# Mutations in a minibinder against a Kineococcus TraR/DksA regulator

The target was a TraR/DksA family transcriptional regulator from Kineococcus.

Target sequence: MDTDTARERLLSMQRDLQATIDDLTARLESGSTPDAAEGGQDTGDLGAHEQQAMENEGLLEGARRRLDSVADALKRIEAGTYGLSVVSGEPIPAERLEAYPDAATLVTERL

Starting binder sequence: SNLYSLSEKEKRQVEELVEYFGMPPEYAEYYIKVLEKIRKNPPSEKELKLLLRAYGIDFPSFLVMIKKLKENQ

The predicted pose of the binder on its target:
Amino acid sequence: MDTDTARERLLSMQRDLQATIDDLTARLESGSTPDAAEGGQDTGDLGAHEQQAMENEGLLEGARRRLDSVADALKRIEAGTYGLSVVSGEPIPAERLEAYPDAATLVTERL
Amino acid sequence: SNLYSLSEKEKRQVEELVEYFGMPPEYAEYYIKVLEKIRKNPPSEKELKLLLRAYGIDFPSFLVMIKKLKENQ
Repeated sequence: MDTDTARERLLSMQRDLQATIDDLTARLESGSTPDAAEGGQDTGDLGAHEQQAMENEGLLEGARRRLDSVADALKRIEAGTYGLSVVSGEPIPAERLEAYPDAATLVTERL
Repeated sequence: SNLYSLSEKEKRQVEELVEYFGMPPEYAEYYIKVLEKIRKNPPSEKELKLLLRAYGIDFPSFLVMIKKLKENQ
């Protein structure tokens, strides 16, 4: 994958992640207000609402981590080091970057 | 973390994606969850793009993942 294609994908991912963060943040703040939760609901409705809130919190945390990783990859493009491991400086395989464009290390270097 | 809700096949797929691509397990889990949602409620093209966006997945990454998972069947 060439650097221009990588830049376009990473910029698009950054915009989408920010939109997702904004949407999930708004949903979690709305769901936490007492006025939004008022009313008699059966146990099944409360369980579904609680499960959705837990899923949204997980997605929000994951999106924030992914946004940081994407931003770091864009910095590597600006520095001219994109596609090189930040640990060893060796090339990251193109197939891996196609599926994981914000990858910063070789598979053997993770952990 | 969220592996307790996945079938044994899905857990194996997550492990294969993590091993092959070296991605965080949560990224691999997102792909598997998206595939489950697609199977249960096949989306329109617009709905698919919104679903992928919610999980932080761009479309080219999704296509690569689908291809890899099919090769392992």

All structures and binding effects here were computed rather than measured, so they are plausible estimates at best.

1. What the binder mutation P60E produced was weaker predicted binding. P60, in helix 4, rested against the target's R9, and the glutamate did the same without forming a salt bridge. The opposite charge apparently offered too little to replace proline's rigid ring. The starting sequence remained the working design.

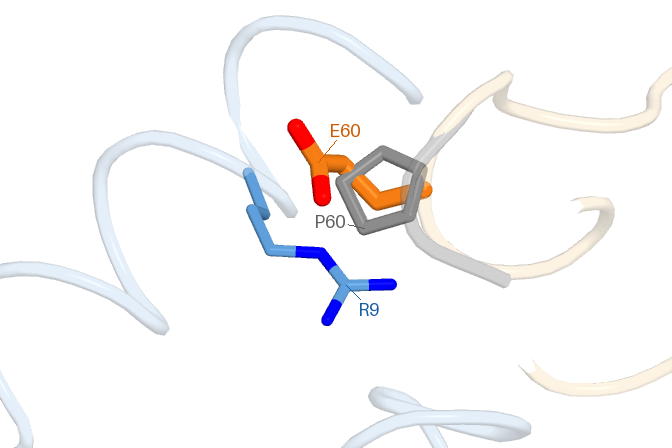
P60E is shown beside target R9, with the old side chain in gray, the new one in orange and the target in blue. Here and below, any dashes link polar atoms that lie close in one sampled model; the discussion ignores those that don't recur across predictions.

2. When the binder took on E26F and Y27Q, its predicted engagement with the target was greatly impaired. In helix 2, position 26 traded a salt bridge with target R65 for packing against G62 and R65. Y27 had lain against target R66 and Y100, whereas glutamine reached only R66. Losing the charge pair or the aromatic ring could each have hurt, and new polar contacts from binder Y30 and K37 evidently did not compensate. Neither mutation was kept.

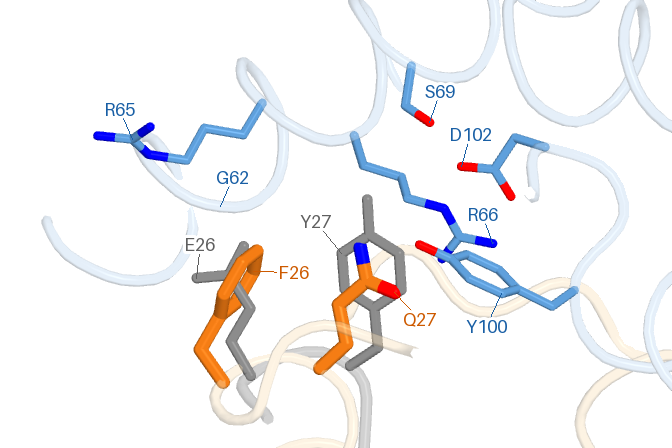
E26F and Y27Q are shown with target residues including G62, R65, R66 and Y100.

3. The pairing of Y27E and S61K sharply weakened predicted affinity and was dropped. It removed the ring that met target R66 and Y100, along with the helix 4 serine that hydrogen-bonded to target R9 and the backbone of A99. A long, positive lysine might fit poorly beside that arginine, but the variant could not be placed reliably, so its contacts were unknown.

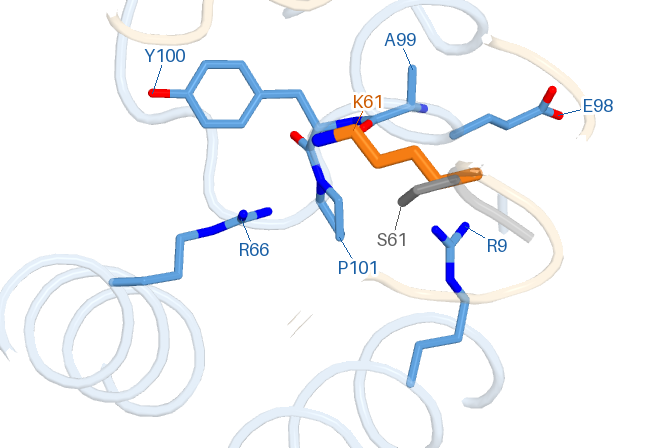
S61K is overlaid on the working design's pose, near target R9, E98, A99 and Y100.

4. With V64A in place, predicted affinity stayed about where it was. Alanine at this helix 4 position still touched target E98 and A99, suggesting that valine's extra bulk contributed little. Elsewhere, binder M65 lost contact with A99, while binder Y31 bonded to its backbone and binder K37 paired with target E55. The working design kept valine.

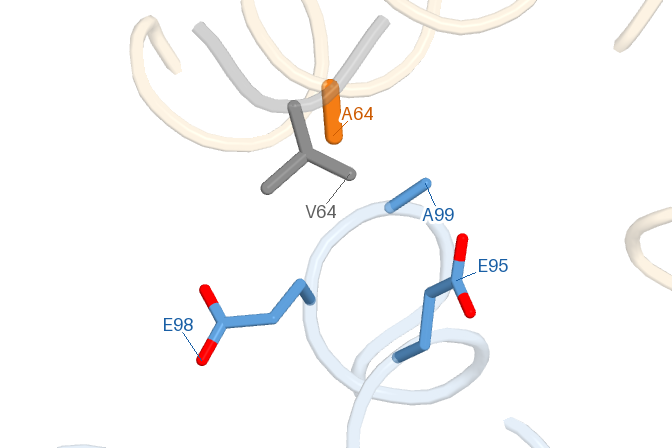
V64A is shown with target E95, E98 and A99.

5. Y27F and D58T together greatly weakened modelled binding, and both were discarded. Phenylalanine retained the ring that had met target R66 and Y100 but lacked the hydroxyl. The loop residue D58 had formed a salt bridge with target R9 and touched M13, and threonine could not supply that charge. No dependable binding arrangement emerged, leaving either mutation a possible cause.

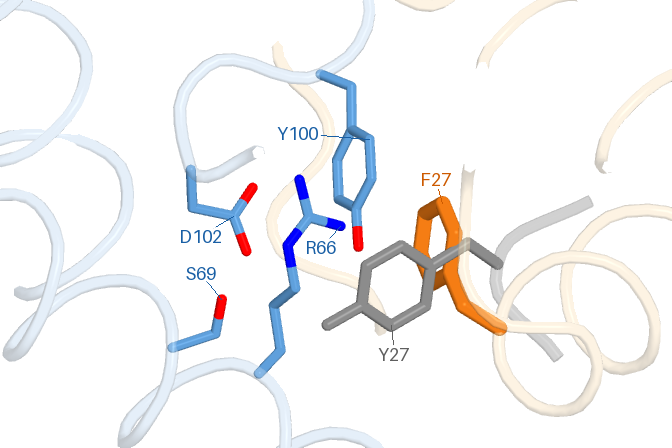
Y27F is shown among target R66, S69, Y100 and D102.

6. With G56L and I66A, the binder's predicted hold on the target tightened. G56, in the loop after helix 3, had offered only a backbone hydrogen bond to target R66. Leucine reached L17, L59, G62 and A63, a largely nonpolar patch on the target's helices. Binder position 66, in helix 4, had no persistent target contact before or after. Covering the patch was therefore the likelier explanation, although G56L was not tested alone. Both mutations entered the working design.

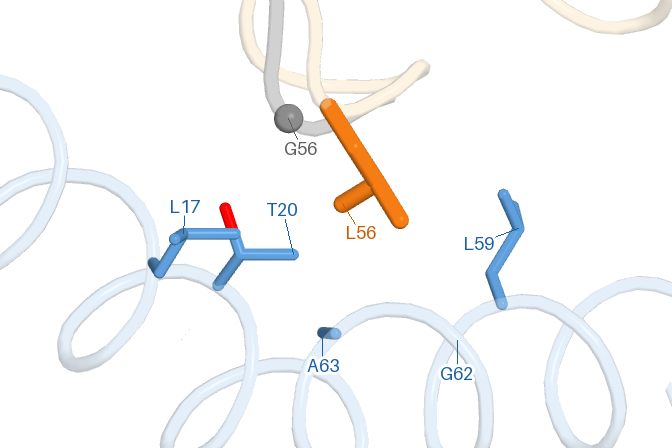
G56L is shown with target L17, T20, L59, G62 and A63.

7. What Y20T and P24F produced was much weaker computed binding. Y20, in helix 1, had both packed against and hydrogen-bonded to target E95, whereas threonine only grazed V107. The loop residue P24 had sat against target Y100, yet the larger phenylalanine made just glancing contact with Y100 and R65. Lost reach, altered loop shape or both may have been responsible, and the pair was rejected.

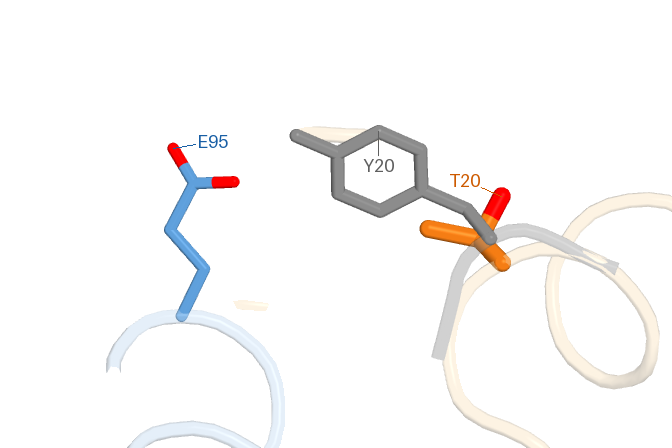
Y20T is shown beside target E95.

8. Once the binder took on Q13K and L56N, its expected engagement was impaired. Position 13, in helix 1, made no lasting target contact in either form. Asparagine at 56 still met target L17 and A63 but gave up L59 and G62. This supported the inference that the patch prefers a hydrophobic side chain, since the variant fell behind despite new hydrogen bonds from binder Y27 and Y30. The working design was unchanged.

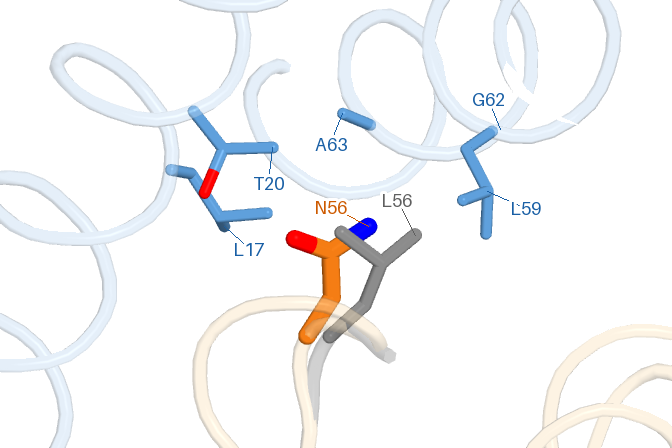
L56N is shown with target L17, T20, L59, G62 and A63.

9. The single mutation G22V improved predicted affinity. In the loop after helix 1, valine preserved glycine's backbone hydrogen bond to target R96 and added packing against R96 and V107. Its binder neighbours also gained contacts, F21 with target E95 and R96, and M23 with A99. A small branched side chain seems to have filled available space, outweighing packing lost by binder Y27 and S61. V22 was carried forward.

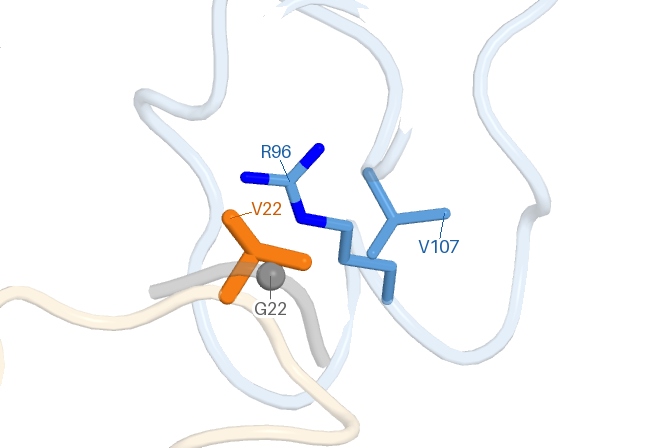
G22V is shown with target R96 and V107.

10. In the case of Y30D with V64A, predicted affinity fell steeply. Y30, in helix 2, had covered target L59, while aspartate, a poor partner for leucine, found no stable contact. Binder L56 also lost L59, and binder K33 lost its salt bridge to target E55. Alanine at 64 kept target A99 but not E98. Because V64A had been tolerated in an earlier background, Y30D was the stronger suspect. Neither was retained.

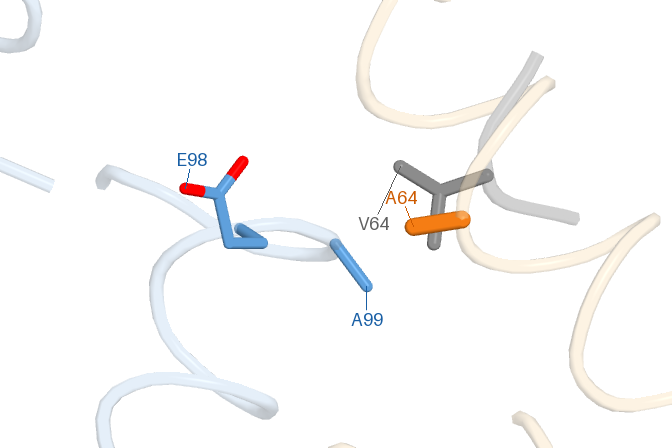
V64A is shown beside target E98 and A99.

11. Y27H and Y30I severely weakened predicted binding and were set aside. Y27 now hydrogen-bonded to target R66 in the working design, and histidine exchanged that bond for contact with Y100. Isoleucine at 30 failed to maintain contact with target L59, suggesting that hydrophobicity without tyrosine's reach was insufficient. Binder V22 also lost its backbone bond to target R96. The two mutations' shares could not be separated.

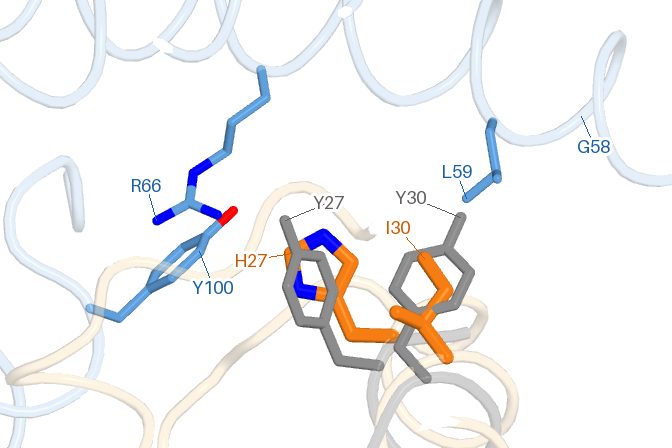
Y27H and Y30I are shown with target G58, L59, R66 and Y100.

12. With M23F, the binder's modelled hold loosened drastically. The loop methionine had nestled against target A99 and Y100, and with phenylalanine the prediction settled on no trustworthy complex. A rigid ring may not have fitted the space that a flexible chain occupied. Methionine stayed.

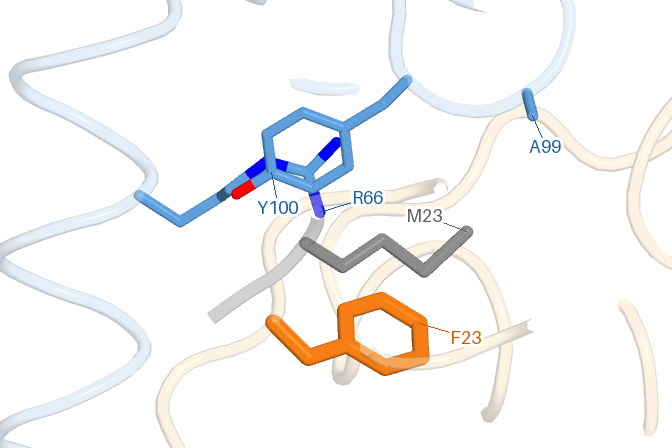
M23F is overlaid on the working design's pose, with target R66, A99 and Y100.

13. What M23I produced was far weaker predicted binding, and it was not adopted. Isoleucine touched target Y100 but lost A99. The backbone bond from binder V22 to target R96 disappeared, as did packing of binder Y20 against E95 and of binder L56 against L17. Together with M23F, this suggested that the site needed methionine's long, unbranched shape as well as its nonpolar character.

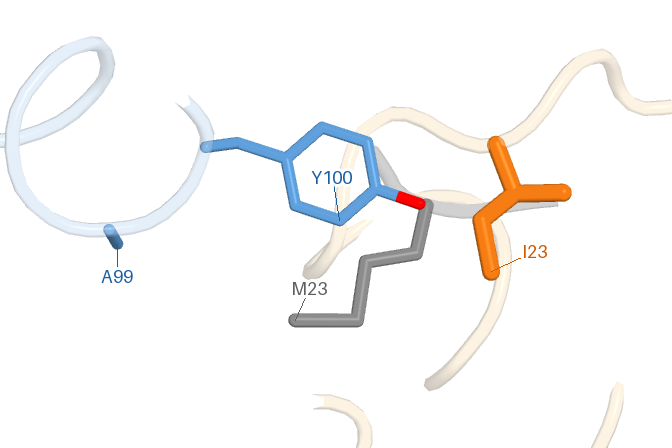
M23I is shown beside target A99 and Y100.

14. When the binder took on R53N and S61I, its predicted engagement was badly impaired. R53, in helix 3, had lain against target D16 and made a backbone hydrogen bond with T20. S61 had bonded to target R9 and the backbone of A99. Asparagine is shorter than arginine, and isoleucine adds bulk without a hydroxyl, but the variant's placement was too uncertain to show which mattered. Both were left out.

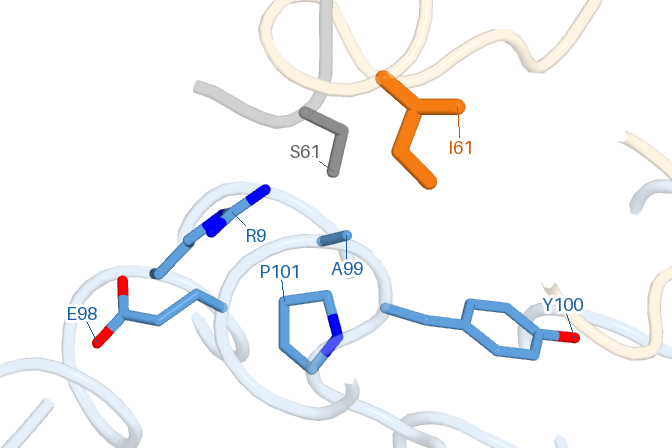
S61I is shown with target R9, E98, A99, Y100 and P101.

15. The combination of K33E and K68R greatly weakened expected affinity. K33, in helix 2, had formed a salt bridge with target E55, and K68, in helix 4, another with E95. Reversing the charge at 33 plausibly introduced repulsion, whereas arginine at 68 preserved the charge but changed the shape. Without a credible model of the bound variant this remained an inference. Both lysines were kept.

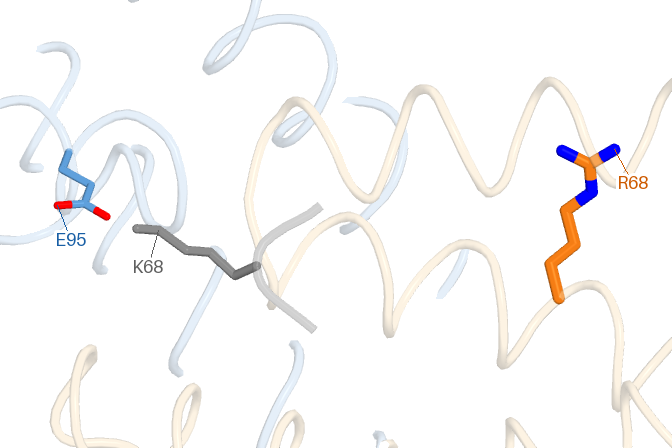
K68R is overlaid on the working design's pose, beside target E95.

16. With K9E and V22G in place, computed affinity decreased. Binder position 9, in helix 1, had no consistent target contact with either side chain. Glycine at 22 retained the backbone bond to target R96 but surrendered the packing against R96 and V107, and binder F21, M23 and K68 lost contacts too. This largely mirrored variant 9, though an effect of K9E could not be excluded. Neither mutation was taken up.

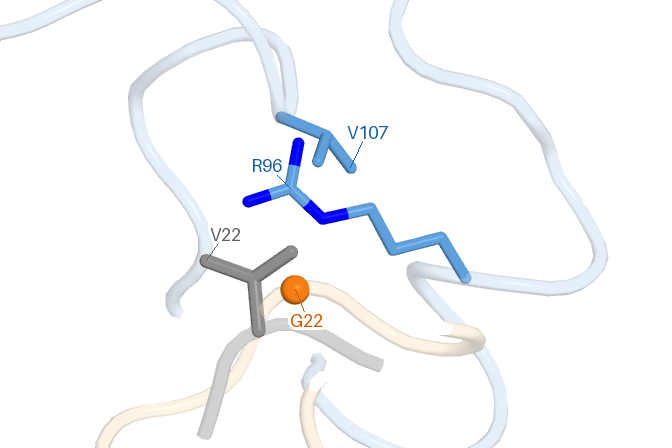
V22G is shown with target R96 and V107.

17. Y55W had essentially no effect on predicted binding. The helix 3 tyrosine had hydrogen-bonded to target E55, while tryptophan leaned against L59 instead. A polar contact appeared to have been traded for a nonpolar one of similar value, and the working design retained tyrosine.

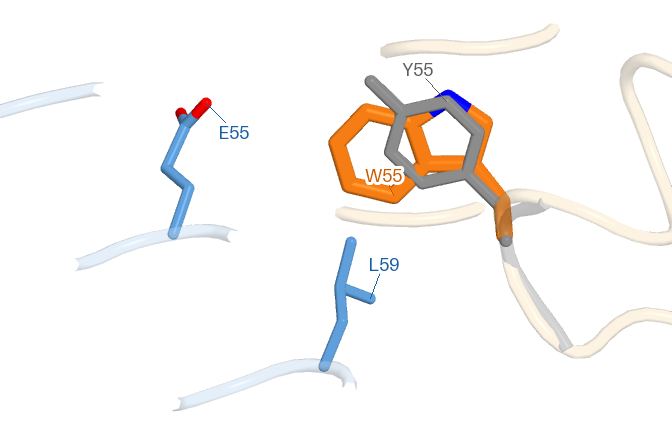
Y55W is shown with target E55 and L59.

18. With F21Q and Y27E, the binder's predicted hold loosened greatly, and no reliable bound structure was obtained. F21, in helix 1, had fitted against target E95, R96 and A99, with a backbone hydrogen bond to R96, and Y27 had bonded to target R66. Replacing both rings with flexible polar chains probably removed useful surface, although neither loss was isolated. The variant was discarded.

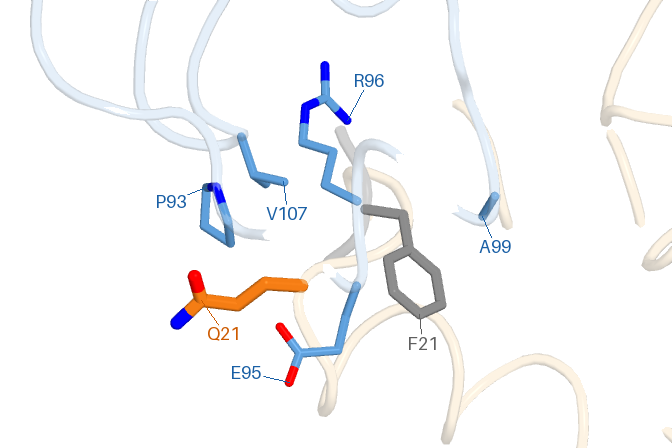
F21Q is shown among target P93, E95, R96, A99 and V107.

The best design overall carried G22V, G56L and I66A. It was predicted to bind far better than the starting design, with a confidently modelled interface.

Final binder sequence: SNLYSLSEKEKRQVEELVEYFVMPPEYAEYYIKVLEKIRKNPPSEKELKLLLRAYLIDFPSFLVMAKKLKENQ

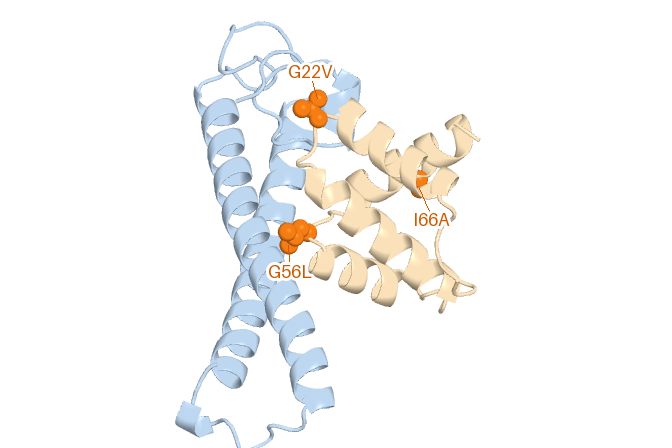
The whole final complex is shown with the target in pale blue, the binder in pale orange and the side chains that differ from the start as orange spheres.

For this target, the predictions favored nonpolar side chains in two binder loops that began with glycine: valine at 22, against target R96 and V107, and leucine at 56, over target L17, L59, G62 and A63. The case for valine was cleaner, because it was tested alone. They also strongly favored methionine at binder position 23, against target A99 and Y100, over phenylalanine or isoleucine.

Paired mutations gave less direct support for keeping the binder's Y20, F21 and P24 along the target stretch from E95 to Y100, Y27 beside target R66, Y30 on target L59 and R53 by target D16. The favored designs also matched charges, with binder K33 and K68 facing target E55 and E95, and binder D58 facing target R9 alongside the small, polar S61.

Alanine at binder position 64 and tryptophan at 55 were each tolerated alone, without predicted gain. The predictions argued against a polar residue at 56, bulk at 61, glutamate at 33 or 60, and replacing the aromatic residues at 20, 21, 27 and 30.